# A nanobody against a DUF4936 family protein

An alanine on one helix of the target, flanked by threonines, offers just a methyl group for the binder's aromatic rings to lie against. The rest of the site comprises a second, alanine-rich helix bearing an aspartate and an arginine, and a loop with neighbouring aspartates. The target is a DUF4936 family protein from a Betaproteobacteria bacterium, and the binder is a 114-residue nanobody.

Target sequence: MEHWFVYYKLPQREALALLPRLREMIDTVATATGVRARLLRKLGNETEPTTLMETYERIDDAAAFDAALRDALARAALPAAALQARRTERFGDL

Starting nanobody: DVQLQESGGGLVQAGGSLRLSCAASGSISNAYAMGWWRQAPGKEREFVARILRSGNTGLADSVKGRFTISIDSAENTLALQMNRLKPEDTAVYYCFAYSRGLYWGQGTQVTVSS

A model of the two together, with the target as the first chain:
Amino acid sequence: MEHWFVYYKLPQREALALLPRLREMIDTVATATGVRARLLRKLGNETEPTTLMETYERIDDAAAFDAALRDALARAALPAAALQARRTERFGDL
Amino acid sequence: DVQLQESGGGLVQAGGSLRLSCAASGSISNAYAMGWWRQAPGKEREFVARILRSGNTGLADSVKGRFTISIDSAENTLALQMNRLKPEDTAVYYCFAYSRGLYWGQGTQVTVSS
Repeated sequence: MEHWFVYYKLPQREALALLPRLREMIDTVATATGVRARLLRKLGNETEPTTLMETYERIDDAAAFDAALRDALARAALPAAALQARRTERFGDL
Repeated sequence: DVQLQESGGGLVQAGGSLRLSCAASGSISNAYAMGWWRQAPGKEREFVARILRSGNTGLADSVKGRFTISIDSAENTLALQMNRLKPEDTAVYYCFAYSRGLYWGQGTQVTVSS
């Protein structure tokens, strides 16, 4: 079973402006796939930029989940800079 | 747009079975995911089961071993076979499809009497 962690750094003002779209995106994916999804902020430094993390846990079909996430991401219509900032790390159960 | 209509709900005694169906008005074969959520009175909606385009299924822990989800592509329908029903399964069951957006049915009542 896989778990995906998608993170990116954005200026704090831009991150705050995007929160409603990001929340809707991850809620849609969680609803459609049943995965556990969360949106997190990195703590410990109030200087720019802000680091956000999307977590998606208990993924049992990575290809189909990726397709659902790609569609939801496209529908969120995020700015190009935010899309370019995204980094994904995939973990498996031990 | 996809329109979804649930059927097959009703009253059943504990230990009994029901089969829910969800008919779709659009192509169901291109959905990334289809499935069921349920809502009991006074509670938030909870995930029940989903099937992905690949055919892989996932079920909530509370229904594993009792419920089975399937697609009949010839009939363009999603099915939920519910066995060994418990009073705790009493809820309105909502069908969903995720395709070019997230679409919901209107729900069908399932009531399990003790």

All structures and changes in binding described here are computed predictions, not laboratory measurements. Residues are numbered sequentially along each chain, without an antibody numbering scheme. Every mutation is in the binder, and each candidate is made from the running best and compared with it.

1. Y98H, in CDR3, makes the modelled interaction weaker. In the starting design the tyrosine lies against target T28, A32, A68 and D71, spanning both helices, and hydrogen bonds to D71 and the backbone of A68 and A72. The histidine variant cannot be placed reliably, so its contacts are unknown. A smaller, more polar ring may simply be less able to bridge the helices. The starting design remains the running best.

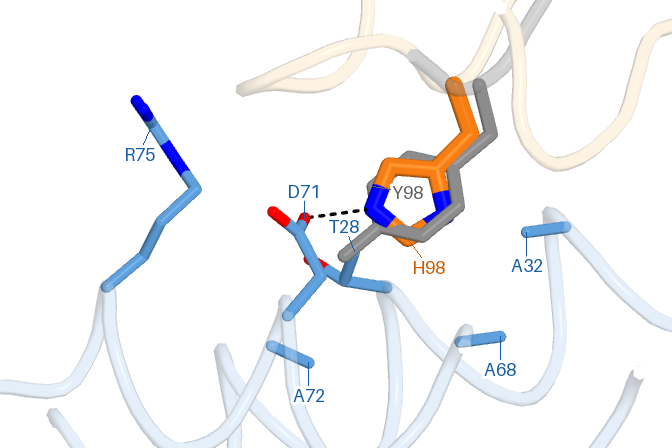
Y98H beside target T28, A32, A68, D71, A72 and R75, with the old side chain in gray, the new one in orange and target residues in blue. Throughout, dashed lines are the polar contacts of just the one model drawn; the description keeps to bonds found in a majority of the models.

2. With L52F/S99R, the modelled interaction gets much stronger. In CDR2, phenylalanine keeps the leucine's contacts with target D61 and A64 and also reaches T33. In CDR3, the serine only grazes target D71, and the arginine finds no lasting partner. Binder L102 also gains contact with target A32. The broader ring is the more evident explanation, though the pair does not separate the two effects. Both mutations are carried forward.

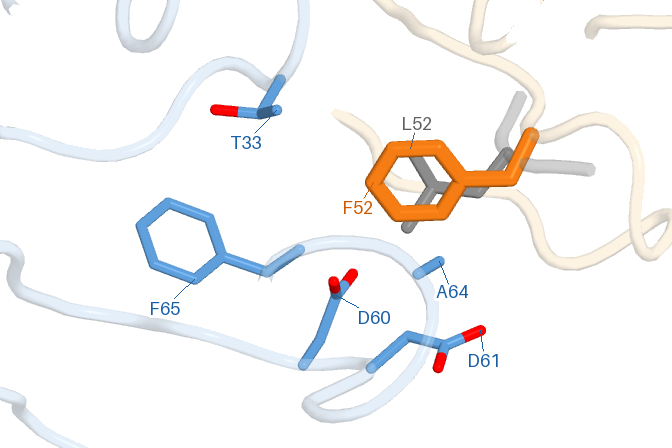
L52F with target T33, D60, D61, A64 and F65.

3. F52L/Y98D leaves the modelled interaction about as strong as before. Leucine touches only target A64, while aspartate trades the tyrosine's contacts for a salt bridge to target R75. The nanobody shifts: binder R50 loses its bonds to target D60 and the T33 backbone, binder Y32 exchanges target A67 for R75, and binder A33 and F47 pick up target A32 and T33, respectively. Gains seem to offset losses in this altered pose, and neither mutation is kept.

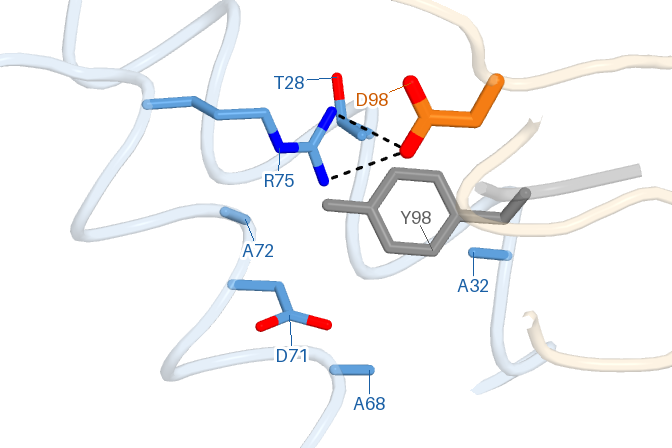
Y98D with target T28, A32, A68, D71, A72 and R75.

4. G101D weakens the modelled interaction. The CDR3 glycine hardly reaches target R75, whereas aspartate forms a salt bridge with it. However, binder Y98 no longer rests against target D71, and binder L102 loses target A32. The new charge pair apparently does not repay the disturbed packing, perhaps because the loop relies on the backbone freedom of glycine.

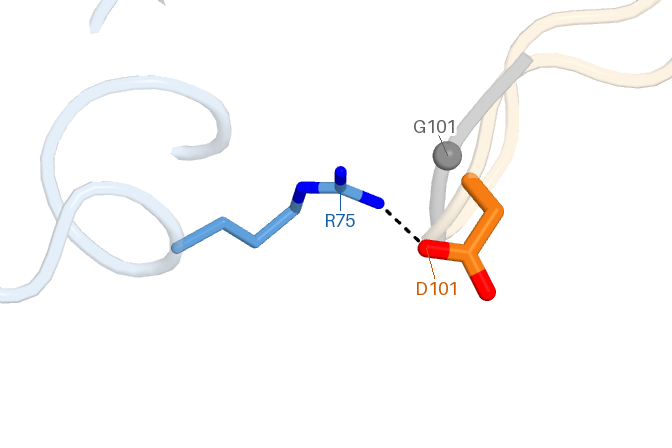
G101D beside target R75.

5. After F96Y/L102Q, both in CDR3, the modelled interaction is essentially unchanged. Tyrosine keeps the phenylalanine's contact with target A32, adds T31 and hydrogen bonds to the A32 backbone. Where leucine covers target T28, T31 and A32, glutamine touches only T28, to which it also hydrogen bonds. The new polar bonds may balance the loss of nonpolar cover. The running best stays as it is.

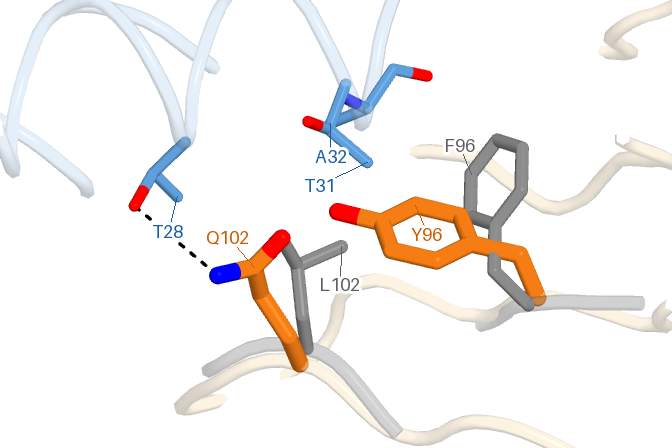
F96Y and L102Q with target T28, T31 and A32.

6. A33V, in CDR1, makes no appreciable difference to the modelled interaction. In the running best this alanine only brushes target A32, and valine does little more, brushing A32 and A68. Binder Y98 meanwhile loses its contact with target A68. The extra methyl groups seem to add little useful packing, and alanine is retained.

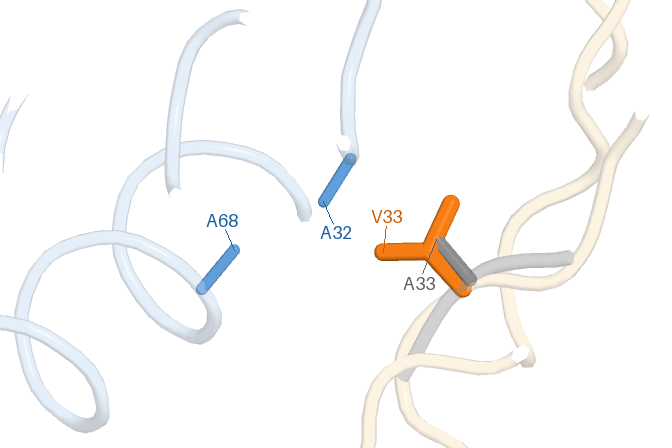
A33V near target A32 and A68.

7. R50Y/F52L leaves the modelled interaction much weaker. The CDR2 arginine lies against target T33, hydrogen bonds to its backbone and forms a salt bridge with target D60, while the phenylalanine covers target T33, D61 and A64. The variant has no dependable predicted placement. Tyrosine cannot supply the positive charge and leucine offers less surface, so either change could contribute.

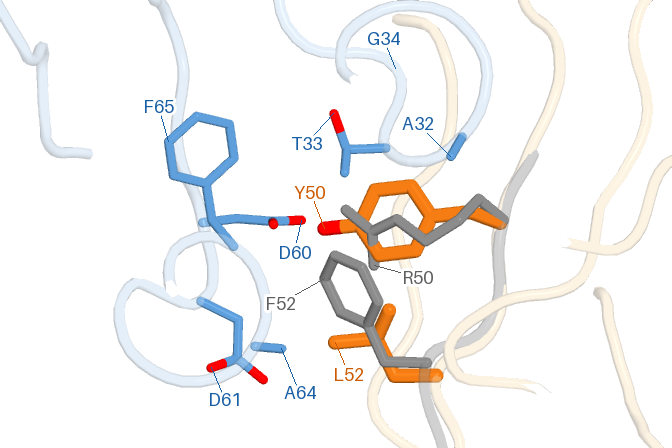
R50Y and F52L, laid onto the earlier design's pose, with target A32, T33, G34, D60, D61, A64 and F65.

8. Y98P sharply weakens the modelled interaction. Proline touches only target A32, giving up the tyrosine's packing against T28, A68 and D71 and its hydrogen bonds to D71 and the A72 backbone. Binder Y32 exchanges target A67 for A32, which binder L102 no longer reaches. Proline is probably too short to span the helices, and it may also constrain CDR3 unfavourably.

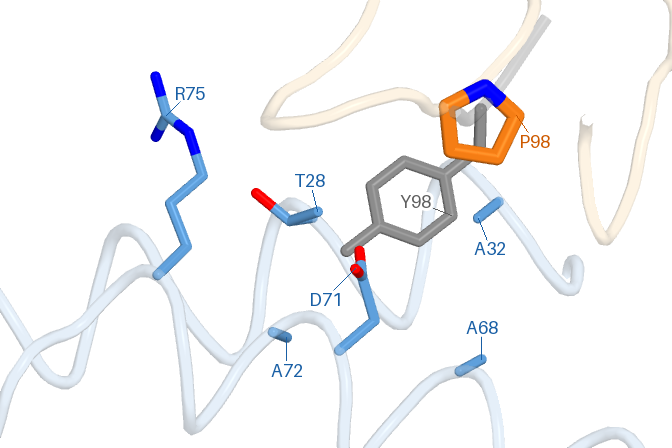
Y98P among target T28, A32, A68, D71, A72 and R75.

9. With Y98W, the modelled interaction becomes far weaker. Tryptophan still meets target T28 and A32, but it lies against A72 and R75 in place of A68 and D71, and the tyrosine's hydrogen bonds disappear. Binder R50 also comes away from target T33, and binder Y32 from target A67. An aromatic ring alone seems insufficient here, and the bulkier one may unsettle the surrounding interface.

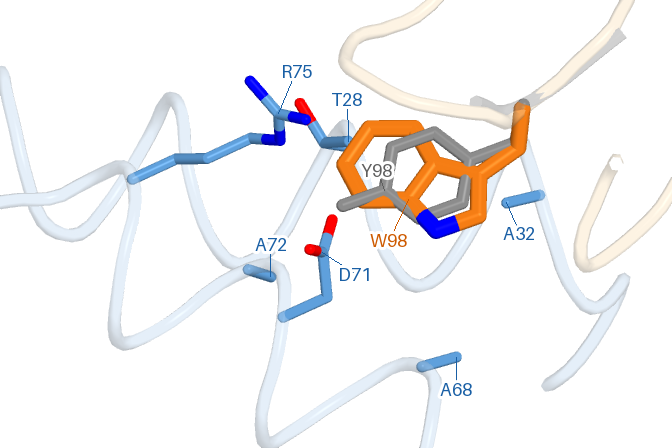
Y98W with target T28, A32, A68, D71, A72 and R75.

10. Y32H/F96W gives a much weaker modelled interaction. The CDR1 tyrosine rests on target A67 and D71, whereas histidine scarcely reaches D71. Tryptophan at binder position 96 adds target T31 to the existing A32 contact. Elsewhere, binder S54 loses its hydrogen bond to target D61, and binder Y98 and L102 lose target A68 and A32, respectively. Lost CDR1 packing, crowding in CDR3 or both could be responsible.

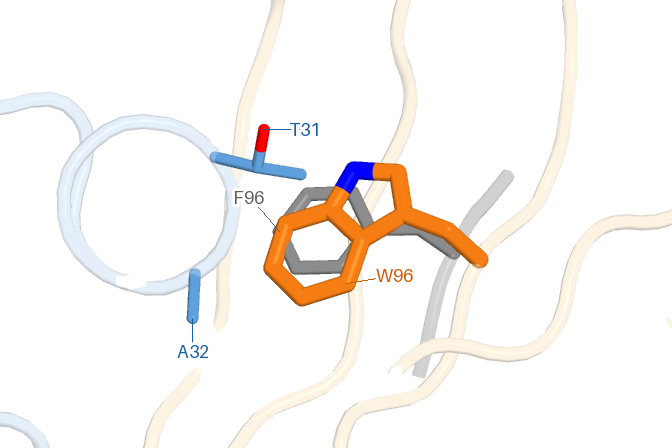
F96W beside target T31 and A32.

11. For F52L/G58I, the modelled interaction is far weaker. Leucine holds on to target D61 and A64 but falls short of T33. Isoleucine, also in CDR2, presses against target D60, which glycine hardly touches, and binder Y98 gains a hydrogen bond to the target A68 backbone. The cost could come from removing the ring or from putting a nonpolar branch against a carboxylate; this candidate cannot distinguish them.

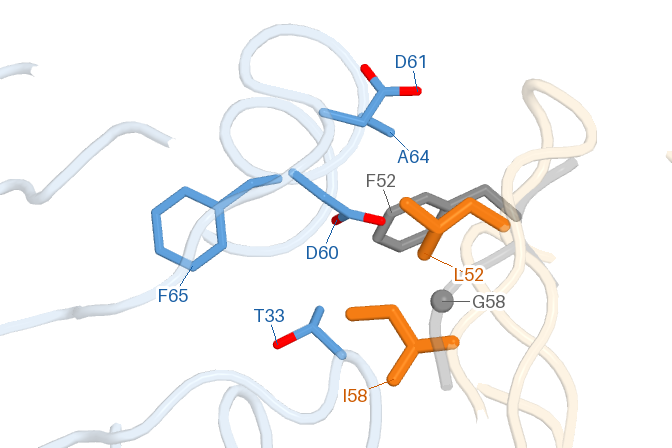
F52L and G58I with target T33, D60, D61, A64 and F65.

12. S54T strengthens the modelled interaction. Serine and threonine at this CDR2 position both hydrogen bond to target D61, so the contacts alone do not explain the gain. One possibility is that threonine's branched side chain holds the hydroxyl more steadily toward the carboxylate. S54T joins L52F/S99R in the running best.

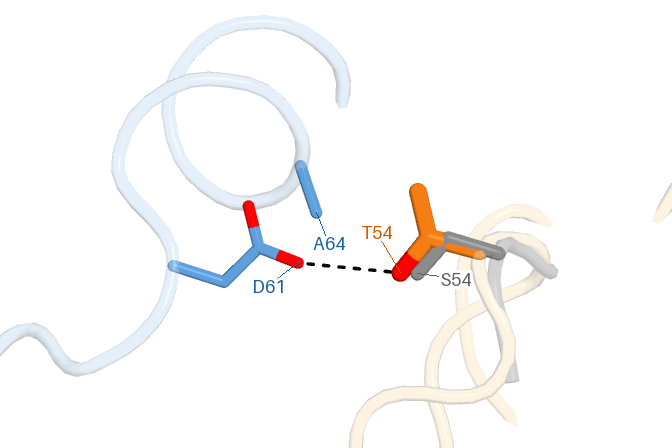
S54T beside target D61 and A64.

13. R50K makes the modelled interaction much weaker. Lysine reproduces the arginine's packing and backbone hydrogen bond at target T33, as well as its salt bridge to target D60. Binder N56 swaps packing against target D61 for a hydrogen bond, and binder K64 moves away from the like charge of target R58. These changes do not account for so large a loss. Arginine's flat guanidinium group may serve both partners with better geometry than a single amine can.

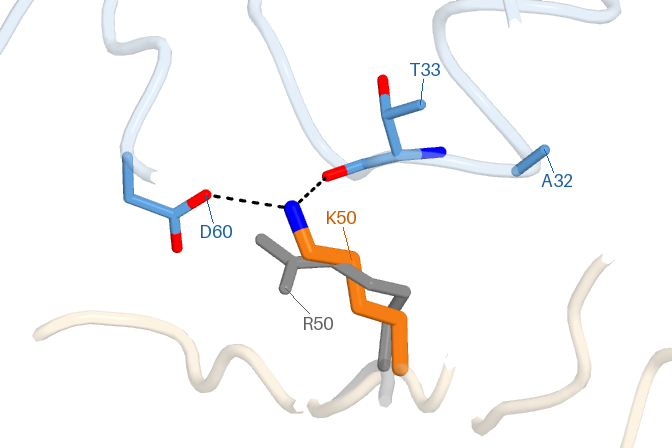
R50K with target A32, T33 and D60.

14. F52H/F96Y greatly weakens the modelled interaction. Histidine keeps only target A64, losing T33 and D61. Tyrosine stays against target A32 and adds a hydrogen bond to its backbone, while binder Y32 loses the contact it has with target A68 in the running best. Since F96Y is tolerated in candidate 5, suspicion falls on the smaller, more polar ring at position 52, although neither mutation is tested alone.

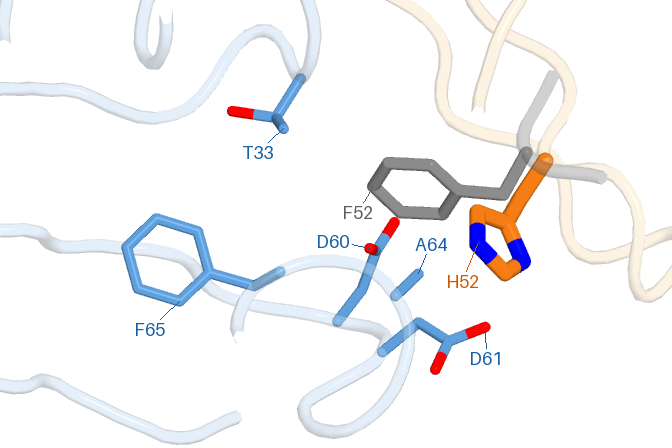
F52H among target T33, D60, D61, A64 and F65.

15. With L102Y, the modelled interaction weakens steeply. Tyrosine covers target T28, T31 and A32, as leucine does, and adds hydrogen bonds to the backbone of T28 and A32. The only contact lost is between binder Y32 and target A68, so the contacts explain the result poorly. Accommodating the long ring may carry a cost that the added bonds cannot recover.

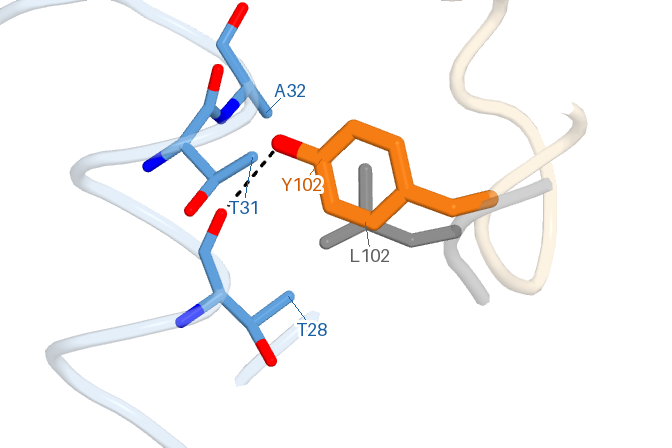
L102Y against target T28, T31 and A32.

16. L102I produces a far weaker modelled interaction. Isoleucine meets the same target residues as leucine, T28, T31 and A32, and binder Y32 again loses target A68. Little in the contacts accounts for the size of the drop. Because the two side chains match in size and are both nonpolar, shape is a likely factor: branching next to the backbone may suit this part of CDR3 badly.

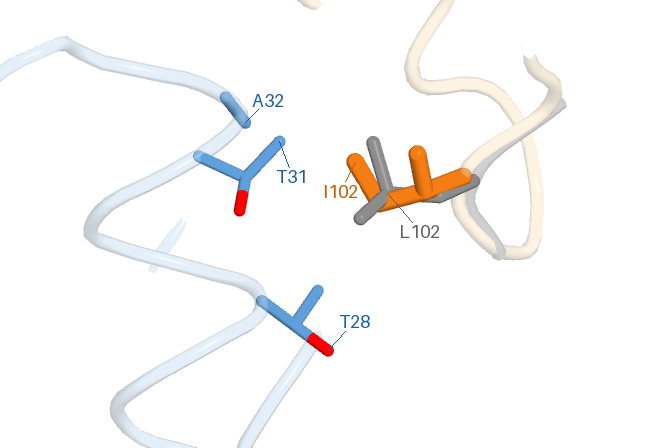
L102I with target T28, T31 and A32.

17. After F52I/R100P, the modelled interaction is much weaker. Isoleucine retains target A64 but not T33 or D61. Proline, which has no backbone NH, loses the backbone hydrogen bond that binder R100 makes with target R75. Binder R50 and T54 also lose their hydrogen bonds to the target T33 backbone and D61, respectively, while binder N56 exchanges packing against target D61 for a hydrogen bond. With CDR2 and CDR3 both disturbed, neither mutation can be singled out.

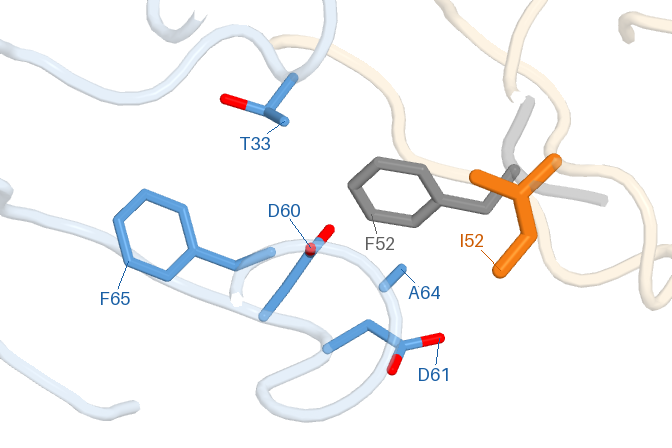
F52I with target T33, D60, D61, A64 and F65.

18. N56T makes the modelled interaction stronger. In the running best, the CDR2 asparagine lies against target D61 without hydrogen bonding to it, whereas threonine does both. Its short side chain plausibly places a hydroxyl where it can share the carboxylate with binder T54. The mutation is carried forward.

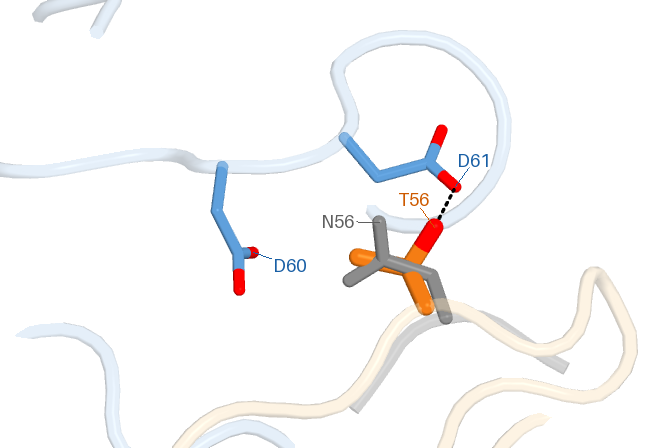
N56T beside target D60 and D61.

19. With F96L, the modelled interaction holds about level. Phenylalanine rests on target A32, while leucine only skims T31 and A32. The ring's contact therefore seems dispensable, perhaps because binder Y98 and L102 also cover that alanine. The running best keeps F96.

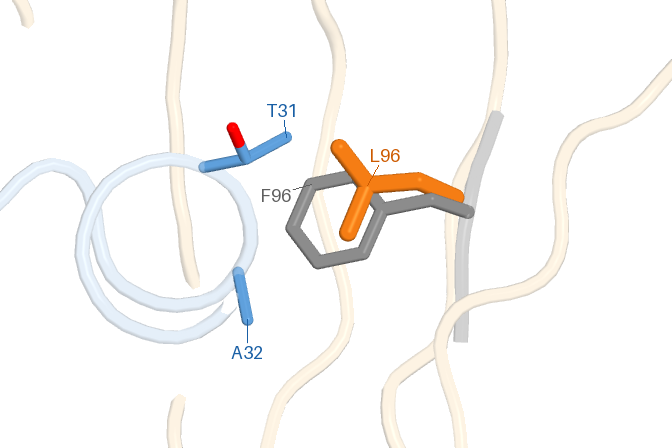
F96L near target T31 and A32.

The best design overall is candidate 18, which carries L52F/S54T/N56T/S99R. Its modelled interaction is much stronger than that of the starting nanobody, and its interface is predicted with confidence.

Final nanobody: DVQLQESGGGLVQAGGSLRLSCAASGSISNAYAMGWWRQAPGKEREFVARIFRTGTTGLADSVKGRFTISIDSAENTLALQMNRLKPEDTAVYYCFAYRRGLYWGQGTQVTVSS

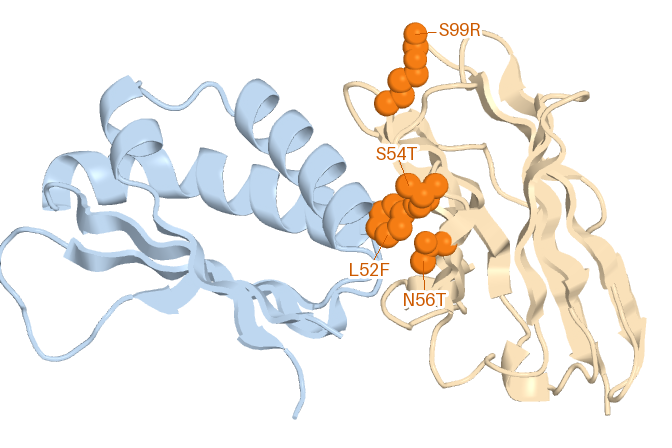
The whole final complex, with the target in pale blue, the binder in pale orange and the side chains that differ from the start as orange spheres.

Around the target's acidic loop, the predictions favour a CDR2 that combines a positive charge, a nonpolar ring and short hydroxyl side chains. Binder R50 links target D60 to the T33 backbone, and lysine is a poor substitute. Threonines at binder positions 54 and 56 both hydrogen bond to target D61, and each improves the prediction as a single mutation. Binder F52 covers target T33, D61, A64 and F65 in the final design. Its support is less direct, because it arrives with S99R and is only ever replaced alongside another mutation, but all of those replacements fare much worse except the one paired with Y98D.

Across the helices, the predictions favour tyrosine at binder position 98, bridging target T28 and A32 to A68 and D71, and leucine at binder position 102, covering target T28, T31 and A32. Binder Y32 and the R100 backbone extend the contact along the second helix, while framework residues W37, R45 and W104 meet target T31; none of these is tested alone. Binder position 96 accepts leucine and position 33 accepts valine, without benefit.

The substitutions to avoid in the binder are histidine, proline or tryptophan at 98, tyrosine or isoleucine at 102, and aspartate at 101. Aspartate at 98 and glutamine at 102 merely break even, each within a pair and the former in a shifted pose. On this alanine-rich surface, an added salt bridge or hydrogen bond does not reliably strengthen predicted binding, and the polar changes that do help are small ones facing target D61.